Designing a minibinder for PTS sugar transporter subunit IIB

The binder covers one face of a helix, and the loops beside it, on PTS sugar transporter subunit IIB from Brachyspira. This surface is a strip of hydrophobic side chains bordered by lysines and a glutamate. Every structure and every outcome described here is computed, and none is measured.

Target sequence: MKKILVVCRTGMGTSMLLKIKVEQIISSLNLDAEVYHDVTSAISVYNDIDILITMKDLADEFKGKFPIVIGVASINKEEIKSKILEALK

Starting binder, 66 residues: SILSRKEMMKIIEESMREFPDEYFGGPGEPDADGPMSAEEIAMNVYEILKKKYPKNERLIWRILFQ

Here is the predicted structure of the unmutated complex.
Amino acid sequence: MKKILVVCRTGMGTSMLLKIKVEQIISSLNLDAEVYHDVTSAISVYNDIDILITMKDLADEFKGKFPIVIGVASINKEEIKSKILEALK
Amino acid sequence: SILSRKEMMKIIEESMREFPDEYFGGPGEPDADGPMSAEEIAMNVYEILKKKYPKNERLIWRILFQ
Repeated sequence: MKKILVVCRTGMGTSMLLKIKVEQIISSLNLDAEVYHDVTSAISVYNDIDILITMKDLADEFKGKFPIVIGVASINKEEIKSKILEALK
Repeated sequence: SILSRKEMMKIIEESMREFPDEYFGGPGEPDADGPMSAEEIAMNVYEILKKKYPKNERLIWRILFQ
């Protein structure tokens, strides 16, 4: 089981939107994963995160700090799905 | 009545799930016909929910934007 954390710089509302799309994609791919979302300042309270998903500008700040860091340009389901599939190769 | 943060977060998520996928993915530029940015979706949710839950208006804003 993979643990996925979704964060956004601007607040819980935007991280919730991104999380919703990630959950839908995970379900459609039948992946065994658990998805969390939070504000950026709460990242340190999470343990054993396999994949961090966030907006691209914030993703660059976390490269190397998680096994996989995915940055998206927008909350677009096809873009997010494509990046998830790439990262899992 | 006045709802808790946990209750309101669930209501907000349910409202967000009602937006079709084609509404998402906009860059946030002014565009009459394009998809919306995350912030534009969040503002639409705020406007919808403050009408349904006027006593919770400040809590809705706080969750969405803070």

At the start, the binder's first helix lies across target M12, M16, L17 and I20, its second meets T14, L17 and I75, and its third forms backbone hydrogen bonds with G13. Each design below is made from, and compared with, the best one so far, called the working design.

1. What does R17->E do in the binder's first helix? The arginine rests on target I20 and forms a salt bridge with E23, while lying near the like charge of K19. Prediction: The change is expected to reduce affinity. No reliable bound arrangement emerges, so the new contacts are unknown, though a glutamate here would probably repel target E23. The starting binder remains the working design.

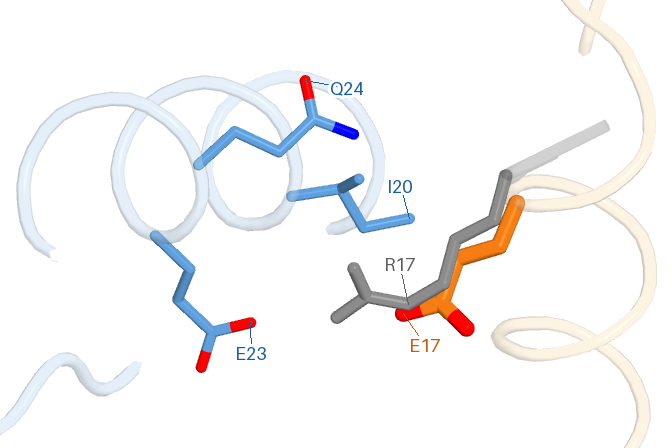
Binder R17->E near target I20, E23 and Q24, with the old side chain in gray, the new one in orange and target residues in blue. Here and below, any dashes link polar atoms that lie close in one sampled model; the text follows the consensus of the predictions, so the two can differ.

2. How does the binder fare with E13->L and Q66->N together? E13, in the first helix, lies against target M16 and I20 and pairs with K19, close to the like-charged E23. Q66, the last residue, grazes target G11 and V39. Prediction: This is expected to be a much weaker binder, and both changes are dropped. It cannot be placed on the target with confidence. Losing the charge pair with target K19 may matter, but the two effects cannot be separated.

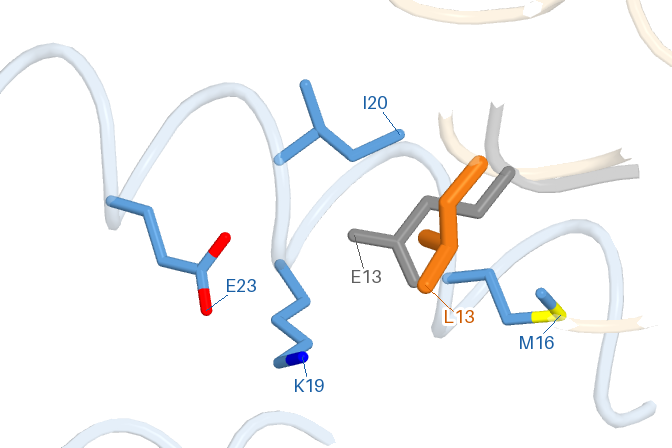
Binder E13->L with target M16, K19, I20 and E23.

3. What follows from combining A42->L with Q66->M? A42, in the binder's second helix, only brushes target L17, and Q66 makes its faint contacts with G11 and V39. Prediction: The pair is predicted to be helpful and enters the working design. Binder L42 settles against target G13 and L17, while M66 just skims G11. Binder I63 gains a backbone hydrogen bond with target M12, and G25 loses one with I75. Leucine plausibly fills space that alanine leaves empty, although neither change is tested alone.

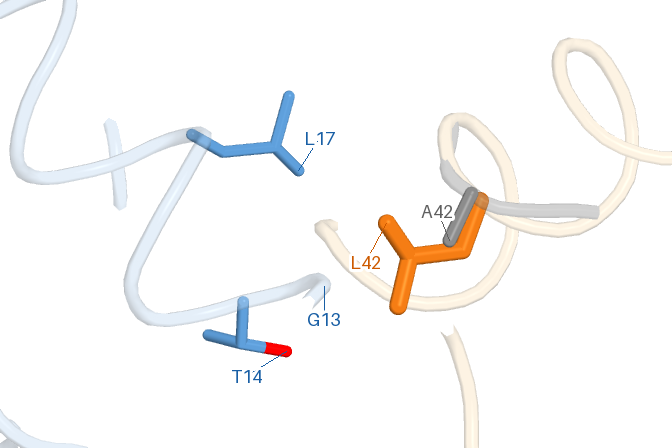
Binder A42->L with target G13, T14 and L17.

4. What happens when E13->L comes with A38->V? Binder E13 touches target M16 and I20 and pairs with K19, while A38, in the second helix, sits against I75. Prediction: The combination is predicted to be harmful and is not kept. Binder L13 retains the hydrophobic contacts but cannot form the salt bridge. V38 touches target T14 as well as I75, and the backbone of binder G25 bonds to target N76. The lost charge pair may outweigh these gains, or valine may suit its helix poorly.

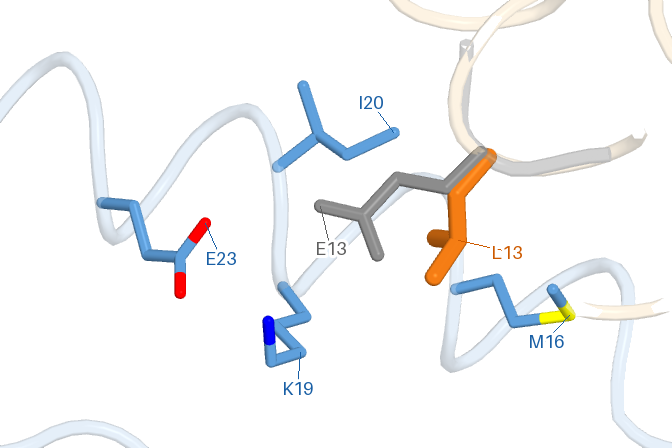
Binder E13->L beside target M16, K19, I20 and E23.

5. What is the effect of M66->G at the binder's tail? The methionine has only a glancing contact with target G11. Prediction: A weaker binder is expected, so M66 stays. Glycine makes the same faint contact, but binder M9 leaves target M16 and binder A38 leaves I75. The local contacts do not explain this. A more flexible tail may unsettle how the binder sits.

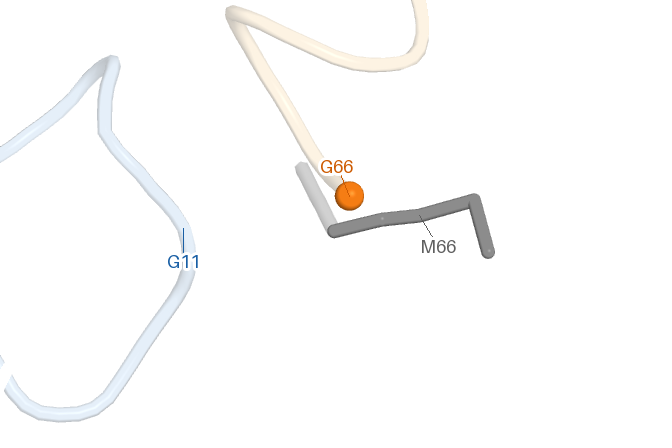
Binder M66->G with target G11.

6. How does R17->Q affect the interface? The binder's arginine lies on target I20 and pairs with E23. Prediction: Glutamine is expected to reduce affinity and is set aside. It still touches target I20, but the salt bridge is gone, as is the contact of binder M9 with target M16. A neutral polar group appears to be a poor substitute for a positive charge opposite target E23.

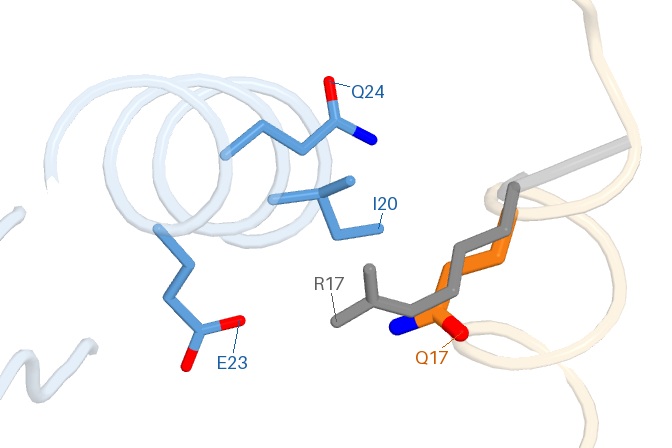
Binder R17->Q with target I20, E23 and Q24.

7. What comes of P20->L, late in the binder's first helix? The proline has no lasting contact with the target. Prediction: The change is expected to enhance affinity and is carried forward. Binder L20 nestles against target L17, I20 and K21. In the following loop, P27 meets target Q24, and the backbones of P27 and E29 hydrogen-bond to K77. Binder D21 gives up its salt bridges with target K21 and K77, and binder M16 leaves G13. The likely gain is a large nonpolar side chain covering more of the hydrophobic strip.

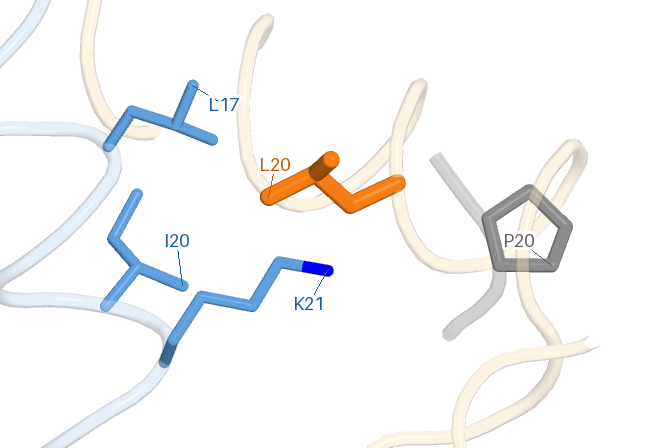
Binder P20->L with target L17, I20 and K21, the old binder laid onto the new pose.

8. What does G26->P do in the loop after the first helix? The binder's glycine scarcely reaches target K77. Prediction: Proline is predicted to be helpful and joins the working design. It makes hardly any contact itself, but binder D31 gains a salt bridge with target K77 and F24 comes to rest on K21. Binder I63 loses its backbone bond with target G13. Proline restricts the backbone, so it may hold the loop in a shape that presents its neighbours well.

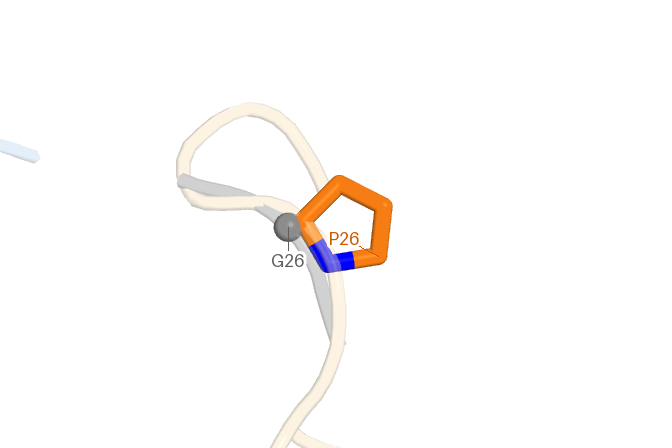
Binder G26->P, with no target residue close enough to be drawn.

9. How does M66->Q, a return to the starting residue, compare? The binder's methionine still only skims target G11. Prediction: The change is predicted to be harmless, with no clear gain, and M66 stays. Glutamine touches target G11 just as lightly. Either long side chain seems to serve here, which hints that the benefit in design 3 comes mainly from L42.

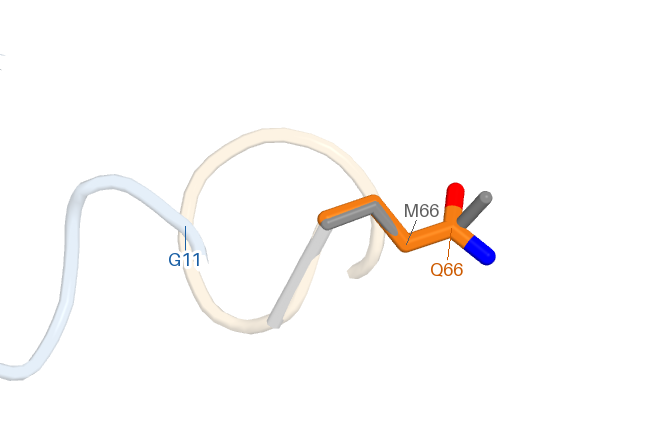
Binder M66->Q with target G11.

10. What does L20->A do in the first helix? The binder's leucine sits on target L17 and I20. Prediction: Affinity is expected to fall sharply, and leucine is retained. Alanine only grazes target I20 and Q24. Binder F24 picks up contacts with target L17, I20 and K77, while P27 and D31 lose bonds to K77 and E13 leaves M16. Alanine suits a helix well, so this position apparently needs hydrophobic bulk beyond the mere removal of proline.

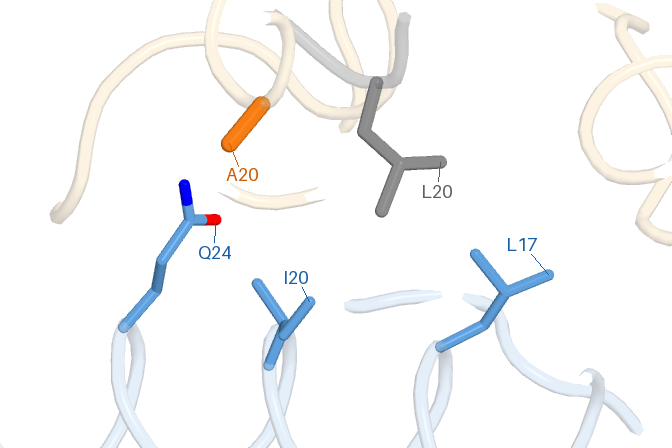
Binder L20->A with target L17, I20 and Q24.

11. What is the result of D21->T? This aspartate in the binder's first helix now has just a faint contact with target Q24. Prediction: Affinity is expected to stay about the same, and the working design keeps D21. Threonine makes no steady contact with the target. With its salt bridges already gone since design 7, the aspartate probably has little to lose.

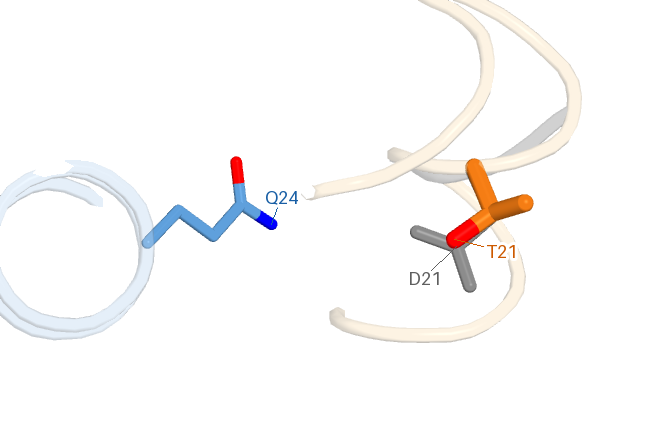
Binder D21->T with target Q24.

12. How do E13->D and F24->W act together in the first helix? Binder E13 touches target M16 and pairs with K19, and F24 lies on K21 and I75. Prediction: The pair is predicted to be very harmful and is discarded. D13 keeps the salt bridge but loses target M16, while W24 keeps K21 but loses I75. Binder M9 also leaves target M16. The loop shifts, with P27 releasing target Q24 and K77, P30 bonding to K77, and D31 reaching S28 and K81. Both changes sacrifice nonpolar contact, so either could be responsible.

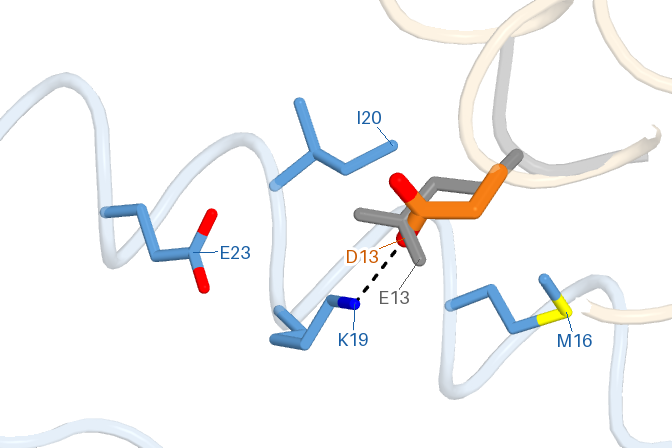
Binder E13->D with target M16, K19, I20 and E23.

13. What does E29->D do in the binder's loop? The glutamate hydrogen-bonds to target K77 through its backbone. Prediction: A far weaker binder is expected, so E29 stays. Aspartate has no lasting target contact. Binder P30 bonds to target K77 instead and D31 reaches S28 and K81, while E13, F24 and P27 lose their contacts with target M16, K21 and Q24, respectively. The charge is unchanged, so the shorter side chain may act by favoring a different loop shape.

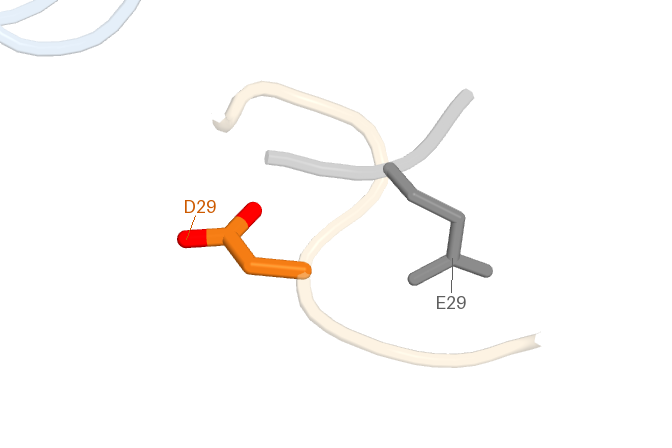
Binder E29->D, with no target residue near enough to be drawn.

14. What happens with D31->W in the same loop? The binder's aspartate forms salt bridges with target K21 and K77, lies against K77 and hydrogen-bonds to its backbone. Prediction: The change is expected to reduce affinity greatly and is not adopted. Tryptophan rests on target K77 but makes none of those polar bonds. Binder P27 and E29 also lose their bonds to K77, and P27 leaves target Q24, though I63 regains its bond with G13. A small acid between two lysines probably anchors the whole loop.

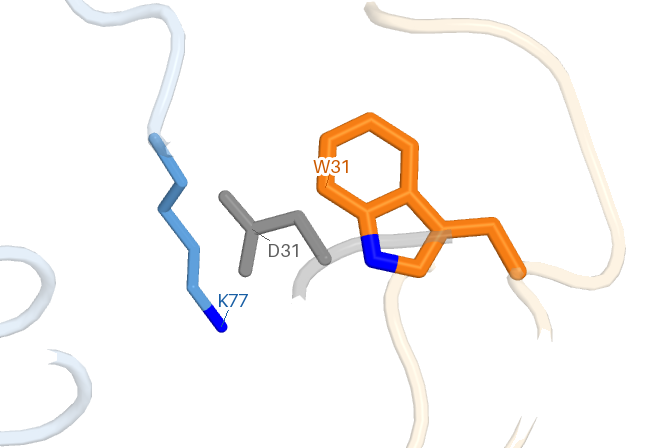
Binder D31->W with target K77, the old binder laid onto the new pose.

15. What does D21->S bring? The binder's aspartate only brushes target Q24. Prediction: Serine is predicted to be harmless but no improvement, leaving the working design as it is. Like threonine, it has no steady target contact, suggesting that this position now contributes little to the interface.

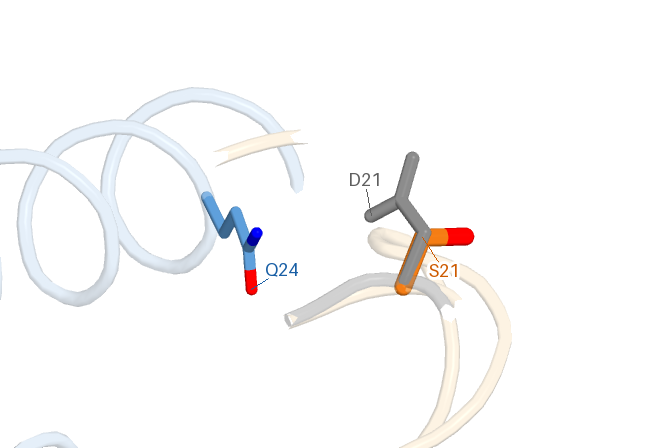
Binder D21->S with target Q24.

16. How does the binder respond to R17->M? The arginine lies on target I20 and pairs with E23, near K19. Prediction: Methionine is predicted to be strongly harmful and is not kept. It preserves the contact with target I20 but has no charge to offer E23. All three replacements at this position remove the positive charge, which points to the salt bridge as the important feature.

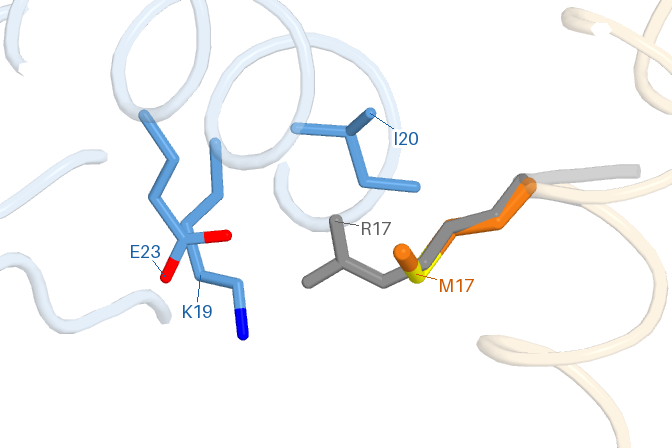
Binder R17->M with target K19, I20 and E23.

The best overall is design 8, carrying P20->L, G26->P, A42->L and Q66->M. It is expected to be a much stronger binder than the starting sequence, and its interface is modelled with confidence.

Final binder: SILSRKEMMKIIEESMREFLDEYFGPPGEPDADGPMSAEEILMNVYEILKKKYPKNERLIWRILFM

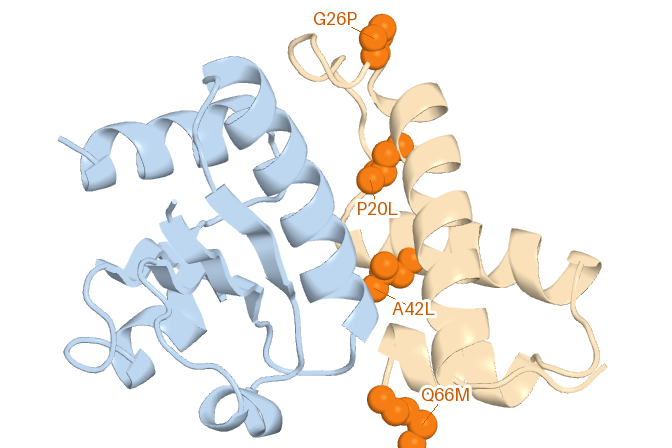
The whole final complex, with the target in pale blue, the binder in pale orange and side chains that differ from the start as orange spheres.

What does this target want from a binder? The predictions favor nonpolar side chains over target M12, M16, L17 and I20, supplied by binder M9, I12, M16, L20 and I41, with leucine's bulk especially valuable at position 20. Binder F24 and A38 cover target I75, and L42 covers G13. The backbones of binder I63 and L64 bond to target M12 and G13.

Around this core, they favor matched charges: binder R17 opposite target E23, D31 between K21 and K77, and probably E13 beside K19, although E13 is never changed alone. In the loop, they favor proline at binder position 26 and glutamate at 29, with the backbones of P27 and E29 bonding to target K77. Binder position 21 tolerates small polar residues, and position 66 accepts methionine or glutamine. The changes to avoid are removing the charge at binder position 17 or 31, shrinking L20, shortening E29 and ending the chain in glycine.